# Minibinder substitutions at the SlmA interface

The target is nucleoid occlusion factor SlmA from Sutterella sp. AM11-39.

Target sequence: MNFQTLSRRSLFLRENNMSEETKPARRQYRRTTERRQEILVAVVQLLSDPDSTGVTTKDIARYLGLADGALYRHFSGKAEILQELIGFCDDSFERMFDEINAEAEVTMVTRAMVKARALLLFAEANCGLTRLLTGEALSSEGQQVREAMLACLEKAEKALCSSLQLAVVQREVPNSEDPAVRARLIMSYVQGRWARFVASGFEEKPTADWPQAQAVLFGGLLAS

Starting binder: EDLLDKFLELLDYAYEVGEDGDDYNELFFRILERLLKDSFDDGDNPLYLYFWINLFKALLRRD

Predicted complex (target, then binder):
């Protein structure tokens, strides 16, 4: 989805969400909120360009048609922008995992499989955010941004582990299963596929060969 | 045009394809539908709406 389509849809949604009696509300506060969102979207679009070697505040301002210093009214710098995007990824993963956990008609092993697939689909659908989470765009960034990225990835790994732990508790799998080690192996596979996707210029799809990979990663846990 | 209309069109297509796919595709479509509806109803940051729609599109393109 290109940036022009995203902006048009974003504006429509904001008017619907704020179209009640709040339309004439304080324009300055709304412009600040809208501008922050436009900046976040612009960064995702710039990260999605496989030929881009990085994203500077100058690149962001130029993409949006803003003066070079205009971003500082909304963010303290690039690090804050990247941290907010990582937080968005973290919250999005949490929401997906919560919905998976709420499904009553699936086994705990199935929850883990669906969570792993969701992470692979995330990357295929959101190449710019994937590039961020692989750390490629963070080589020049501060420790806080790297810590936020690692915390996001560790939380996703724990979500996989929790489902596998429940599978043991509910006797879906043998008590000899080590959920933490298996979750780490699954997450390592996911991150490896993310890295290849990014390194290939977003060509090597993370979901390629998933049925075969799933059979190996979850070997001995599936009912057949 | 309308983001909701586009979403409903994607759901109709996913329903047709999902009957030929495995059970995990149908489960994932239900999850994404709920996430998108909740984000729309709650007035979430538009990034969430694009996030869910992009996942729908990726799932639908799976051969």
């Amino acid at each position: 989805m290109n940036f022009q389509t995203l902006s048009r849809r974003s504006l429509f949604l904001r008017e619907n969400n704020m179209s009640e009696e709040t339309k004439p509300a304080r324009r300055q506060y709304r412009r600040t909120t809208e501008r922050r969102q436009e900046i976040l979207v612009a960064v995702v679009q710039l990260l999605s360009d496989p030929d881009s070697t990085g994203v500077t505040t100058k690149d962001i301002a130029r993409y949006l048609g803003l003066a070079d210093g205009a971003l500082y009214r909304h963010f303290s710098g690039k690090a804050e922008i990247l941290q907010e995007l990582i937080g968005f990824c973290d919250d999005s993963f949490e929401r997906m995992f919560d919905e998976i956990n709420a499904e009553a008609e699936v086994t705990m092993v199935t929850r883990a499989m669906v969570k792993a697939r969701a992470l692979l689909l995330f990357a295929e659908a959101n190449c710019g955010l994937t590039r961020l989470l692989t750390g490629e765009a963070l080589s020049s960034e501060g420790q806080q941004v790297r810590e936020a990225m690692l915390a996001c990835l560790e939380k996703a790994e724990k979500a996989l582990c929790s489902s596998l732990q429940l599978a043991v508790v509910q006797r879906e799998v043998p008590n000899s299963e080590d959920p933490a080690v298996r979750a780490r192996l699954i997450m390592s596979y996911v991150q490896g596929r993310w890295a290849r996707f990014v390194a290939s210029g977003f060509e090597e799809k993370p979901t390629a060969d998933w049925p075969q990979a799933q059979a190996v990663l979850f070997g001995g846990l599936l009912a057949s | 045009e309308d983001l909701l209309d586009k979403f409903l069109e994607l759901l109709d297509y996913a329903y047709e394809v999902g009957e030929d796919g495995d059970d995990y595709n149908e489960l994932f479509f239900r999850i994404l539908e709920r996430l998108l509806k909740d984000s729309f109803d709650d007035g979430d940051n538009p990034l969430y709406l694009y996030f869910w729609i992009n996942l729908f599109k990726a799932l639908l393109r799976r051969d």

All structures and outcomes here are computed predictions rather than measurements, and real binding may differ.

## Helix 3 and the start of helix 2

The first mutant changes binder tryptophan 52 to phenylalanine and alanine 58 to valine. Predicted binding is much stronger, making this the current lead. On helix 3, the smaller ring still meets target Ser92, Arg95 and Met96, while valine adds target Glu124 to the contact with Ala125. The binder also shifts, and neither substitution can be credited alone.

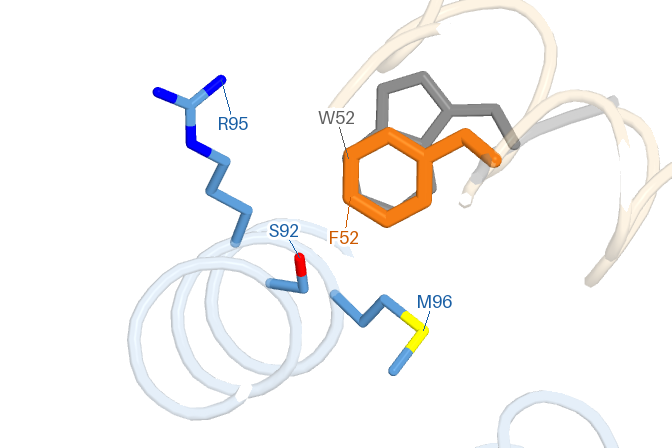
Tryptophan 52 to phenylalanine, with the old side chain gray, the new one orange, and target Ser92, Arg95 and Met96 blue. In every panel, a dashed line is a polar contact in that particular model; the text follows the consensus of the predictions, so the two can differ.

Changing leucine 8 to lysine, phenylalanine 51 to aspartate and valine 58 to threonine has a strongly negative predicted effect. No reliable binding arrangement emerges, so the new contacts are unknown. In the current lead, Phe51 lies against target Phe88, Phe122 and Leu129, and burying a charge among these nonpolar residues is probably costly.

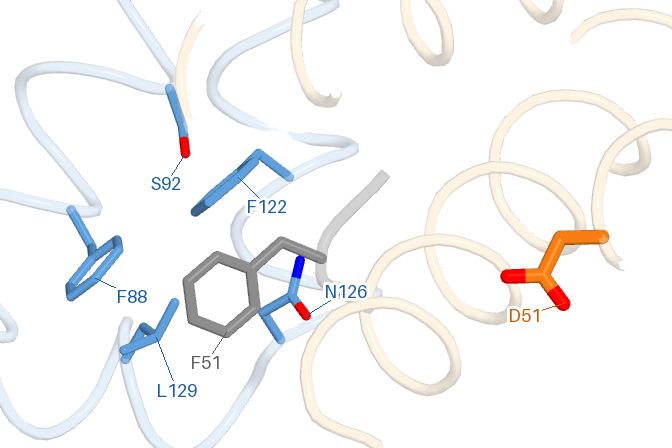
Phenylalanine 51 to aspartate, overlaid on the earlier pose beside target Phe88, Phe122 and Leu129.

The calculation disfavors tyrosine 24 to aspartate, phenylalanine 40 to tyrosine and aspartate 41 to glutamate, all on helix 2. The binder moves, and its residue 24 gives up packing against target Thr110 and Met113, only grazing Arg117. The other two positions make no consistent contact before or after.

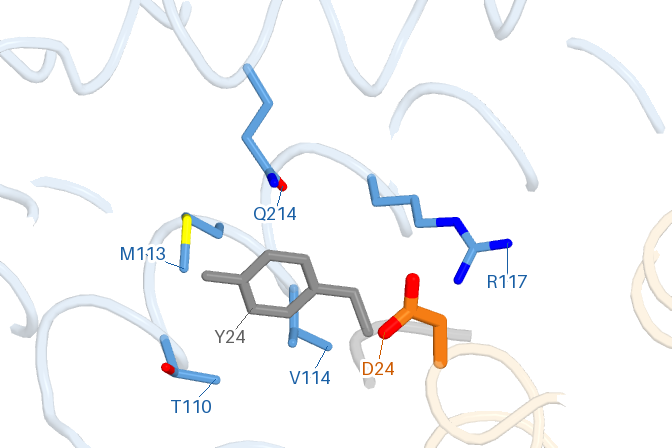
Tyrosine 24 to aspartate near target Thr110, Met113 and Arg117.

With tyrosine 48 to leucine, phenylalanine 51 to isoleucine and leucine 55 to isoleucine, predicted binding is stronger, and this mutant becomes the current lead. Binder Leu48 loses tyrosine's hydrogen bond to target Asp91 but still rests against it. Binder Ile51 keeps the old contacts and adds target Ser92, while Ile55 gains target Met96 and Phe122. Together, these branched side chains may fit the largely nonpolar surface more closely.

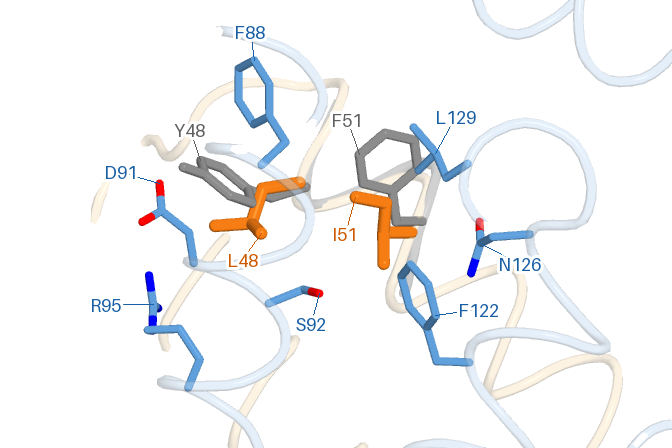
Phenylalanine 51 to isoleucine and tyrosine 48 to leucine, with target Phe88, Asp91, Ser92 and Phe122.

The predicted effect of phenylalanine 7 to tyrosine, tyrosine 24 to phenylalanine and isoleucine 55 to threonine is negative. Binder Tyr7 stays off the target, and Phe24 meets target Met113. Threonine loses target Met96, Phe122 and Ala125 and hydrogen-bonds to Asn126, whose bond to the binder's Ile51 backbone disappears. The new polar contact apparently cannot repay the lost packing.

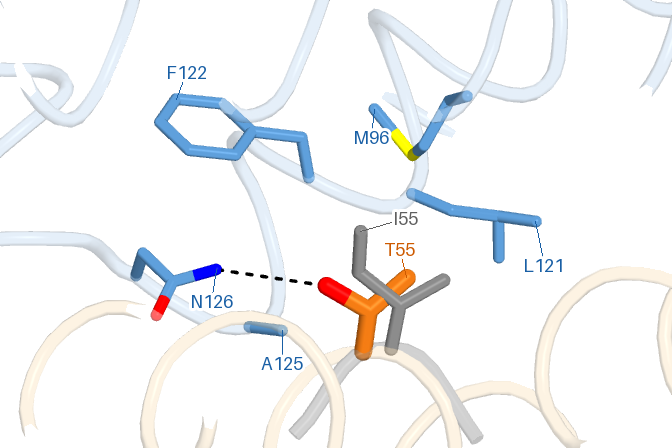
Isoleucine 55 to threonine among target Met96, Leu121, Phe122 and Asn126.

A mutant combining serine 39 to tyrosine, isoleucine 51 to histidine and isoleucine 55 to serine is heavily disfavored by the calculation. Histidine hydrogen-bonds to target Asn126 but loses Ser92 and Leu129, and the small serine scarcely reaches the surface. The binder shifts, and its residues 39 and 44 lose their polar links to target Arg95. Reduced nonpolar packing is again a plausible contributor.

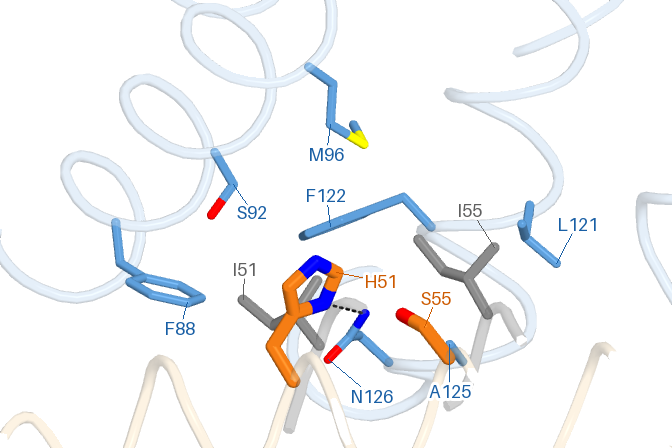
Isoleucine 51 to histidine and isoleucine 55 to serine, with target Phe88, Met96, Phe122 and Asn126.

## The helix 2 face and its neighbors

Predicted binding is much weaker with isoleucine 31 to histidine, leucine 35 to tyrosine and tyrosine 50 to glutamine. Histidine keeps target Ile100 and adds a hydrogen bond to the Glu99 backbone, but binder Tyr35 loses target Met96 and Glu99. The salt bridge from binder Arg34 to target Glu103 also breaks, suggesting that the rings fit poorly here. Binder position 50 remains marginal.

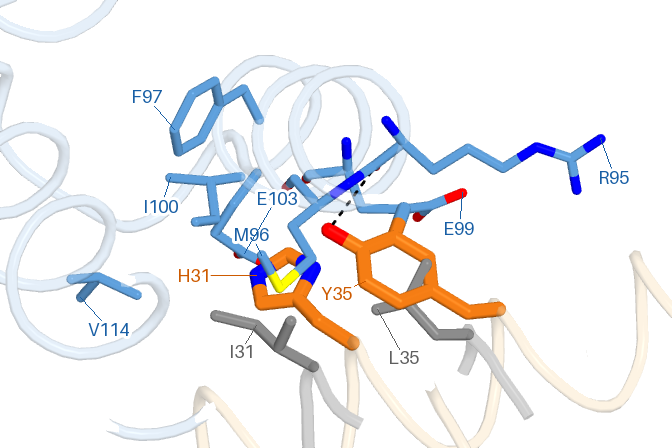
Isoleucine 31 to histidine and leucine 35 to tyrosine, facing target Arg95, Met96, Glu99 and Ile100.

Next come aspartate 12 to isoleucine, tyrosine 24 to arginine and arginine 30 to glutamine, and the predicted effect is negative. Two salt bridges vanish, from binder Asp12 to target Arg8 and from binder Arg30 to target Glu103. Binder position 24 makes only glancing contact either way, so lost charge pairing seems the likelier cause.

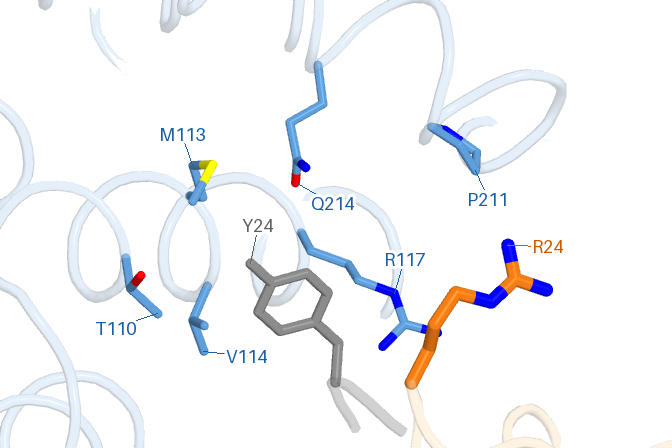
Tyrosine 24 to arginine near target Met113, Val114 and Arg117.

The calculation strongly disfavors leucine 35 to lysine, proline 46 to phenylalanine and asparagine 54 to isoleucine. The mutant cannot be placed with confidence, leaving only the old contacts as clues. Lysine would bring a positive charge beside target Arg95 and Met96, and isoleucine cannot reproduce asparagine's side-chain hydrogen bond to target Asn126. The replaced proline rests on target Gln37.

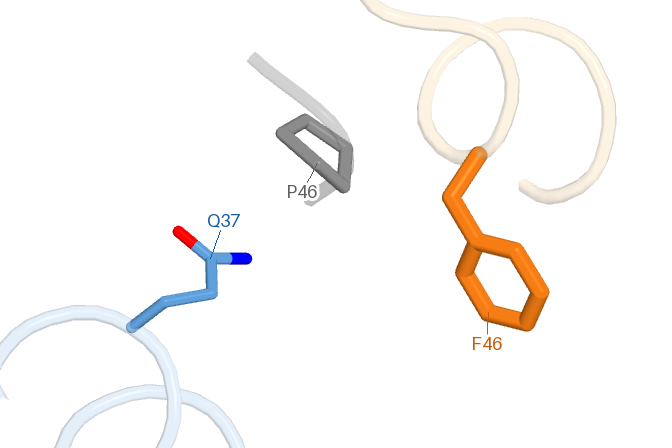
Proline 46 to phenylalanine, superimposed on the earlier pose beside target Gln37.

For phenylalanine 28 to tyrosine, leucine 35 to phenylalanine and lysine 37 to glutamate, predicted binding is far weaker. Binder Tyr28 retains target Val114, Ala118 and Leu121 and hydrogen-bonds to the Val114 backbone, but the pose moves. Binder position 37 has no stable contact in either design. A ring at 35 again loses target Met96 and Glu99, hinting that leucine's shape matters as well as its hydrophobicity.

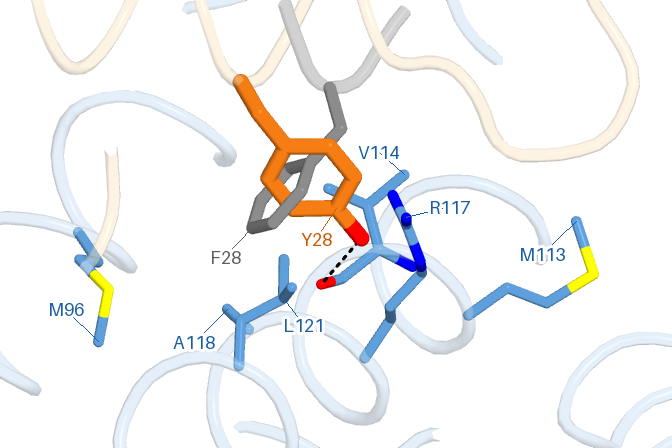
Phenylalanine 28 to tyrosine against target Val114, Arg117, Ala118 and Leu121.

## The loop and its flanking helices

Leucine 11 to glutamine, phenylalanine 40 to methionine and leucine 47 to alanine together have a negative predicted effect. Local contacts explain little: alanine still meets target Phe88, and the other two positions have no lasting partners. The binder does shift, losing salt bridges to target Arg8 and Arg95.

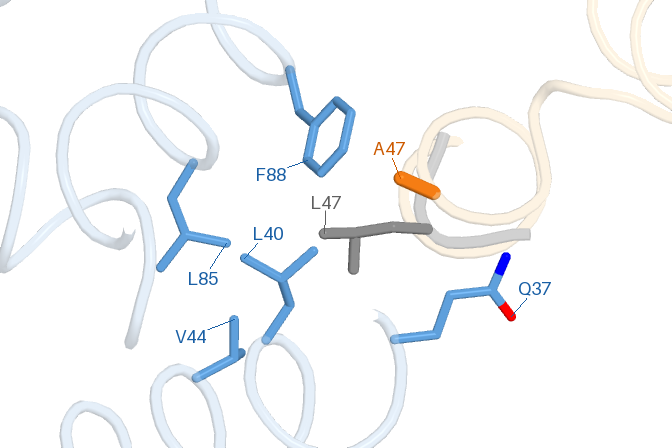
Leucine 47 to alanine near target Gln37, Leu40 and Phe88.

The calculation favors tyrosine 24 to aspartate, asparagine 45 to glutamate and proline 46 to tyrosine, and all three enter the current lead. Binder Asp24 forms a backbone hydrogen bond with target Arg117, Glu45 preserves the hydrogen bond to target Gln37, and Tyr46 reaches target Val41. Binder Leu47 gains a backbone bond to target Gln37, perhaps because removing proline lets the start of helix 3 adjust. Binder Asp24 also appears in an earlier, disfavored mutant, so its own contribution is uncertain.

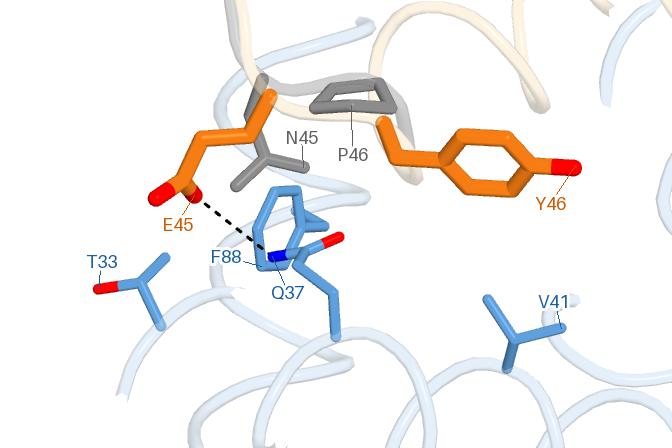
Asparagine 45 to glutamate and proline 46 to tyrosine, with target Gln37, Val41 and Phe88.

Predicted binding is essentially unchanged by leucine 36 to isoleucine and aspartate 41 to arginine, so the current lead stays. Binder position 36 remains out of contact, and arginine only brushes target Met18, where aspartate had packed. This edge appears to tolerate a charge reversal.

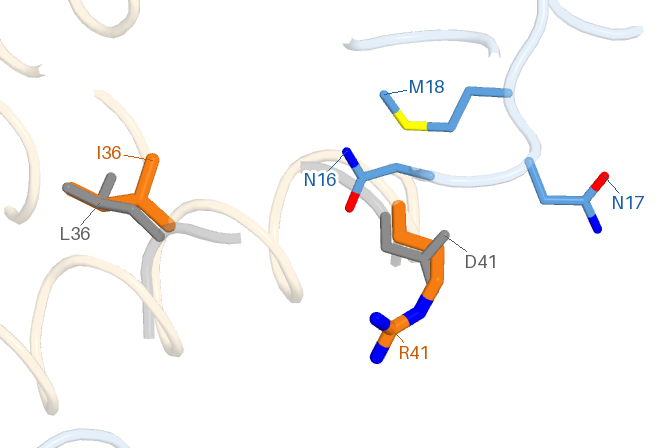
Aspartate 41 to arginine and leucine 36 to isoleucine, with target Asn16, Asn17 and Met18.

Pairing phenylalanine 40 to tyrosine with leucine 47 to isoleucine gives weaker predicted binding. Isoleucine adds packing against target Leu40 and Val41 but loses the backbone hydrogen bond to Gln37, while tyrosine largely lets go of target Phe12. Either loss could outweigh the gain.

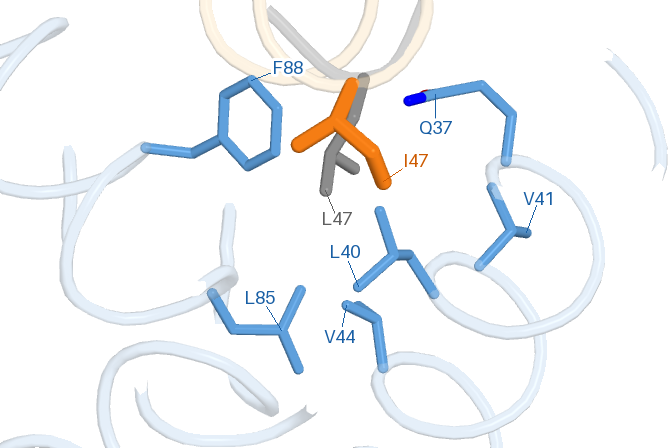
Leucine 47 to isoleucine among target Gln37, Leu40, Val41 and Phe88.

The predicted effect of phenylalanine 7 to leucine, isoleucine 51 to valine and isoleucine 55 to leucine is sharply negative. Binder residue 7 keeps target Phe12, although binder Leu4 loses it. The shorter Val51 no longer reaches target Ser92 or Leu129, and binder Leu55 misses target Met96. Even conservative substitutions seem able to loosen the fit when combined.

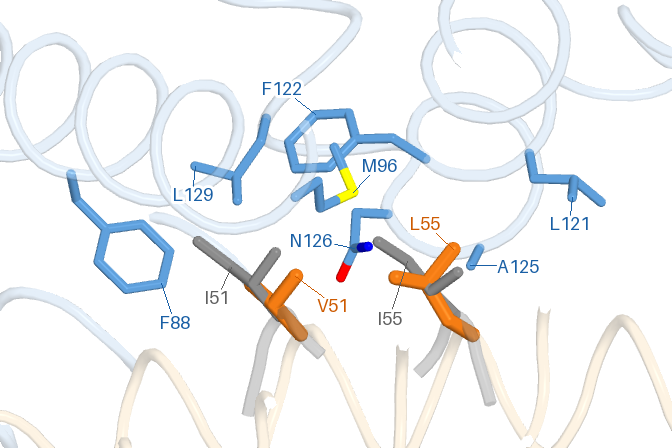
Isoleucine 51 to valine and isoleucine 55 to leucine, with target Phe88, Met96, Phe122 and Leu129.

## The whole interface

The best design carries Asp24, Glu45, Tyr46, Leu48, Ile51, Phe52, Ile55 and Val58, and its predicted binding is much stronger than the starting binder's.

Final binder: EDLLDKFLELLDYAYEVGEDGDDDNELFFRILERLLKDSFDDGDEYLLLYIFINIFKVLLRRD

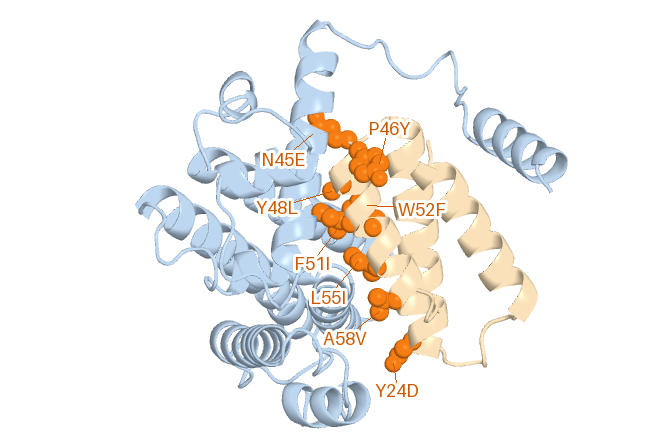
The final complex, with the target pale blue, the binder pale orange and the substituted side chains as orange spheres.

The predictions favor a closely fitted nonpolar face on helix 3, although every substitution is judged in combination. Isoleucines at binder positions 51 and 55 cover the target patch of Phe88, Met96, Leu121, Phe122 and Leu129, supported by binder Leu48, Phe52 and Val58. On helix 2, the preferred set is aromatic Phe28 with aliphatic Ile31 and Leu35.

Around this core, the calculation favors complementary charges: binder Asp12 and Asp44 opposite target Arg8 and Arg95, and binder Arg30 and Arg34 near target Glu103. It also favors keeping hydrogen bonds to target Gln37 and Asn126, and packing against target Phe12. The predictions argue against polar or smaller side chains at binder positions 51 and 55, rings or lysine at 35, and giving up established packing or salt bridges for an extra hydrogen bond.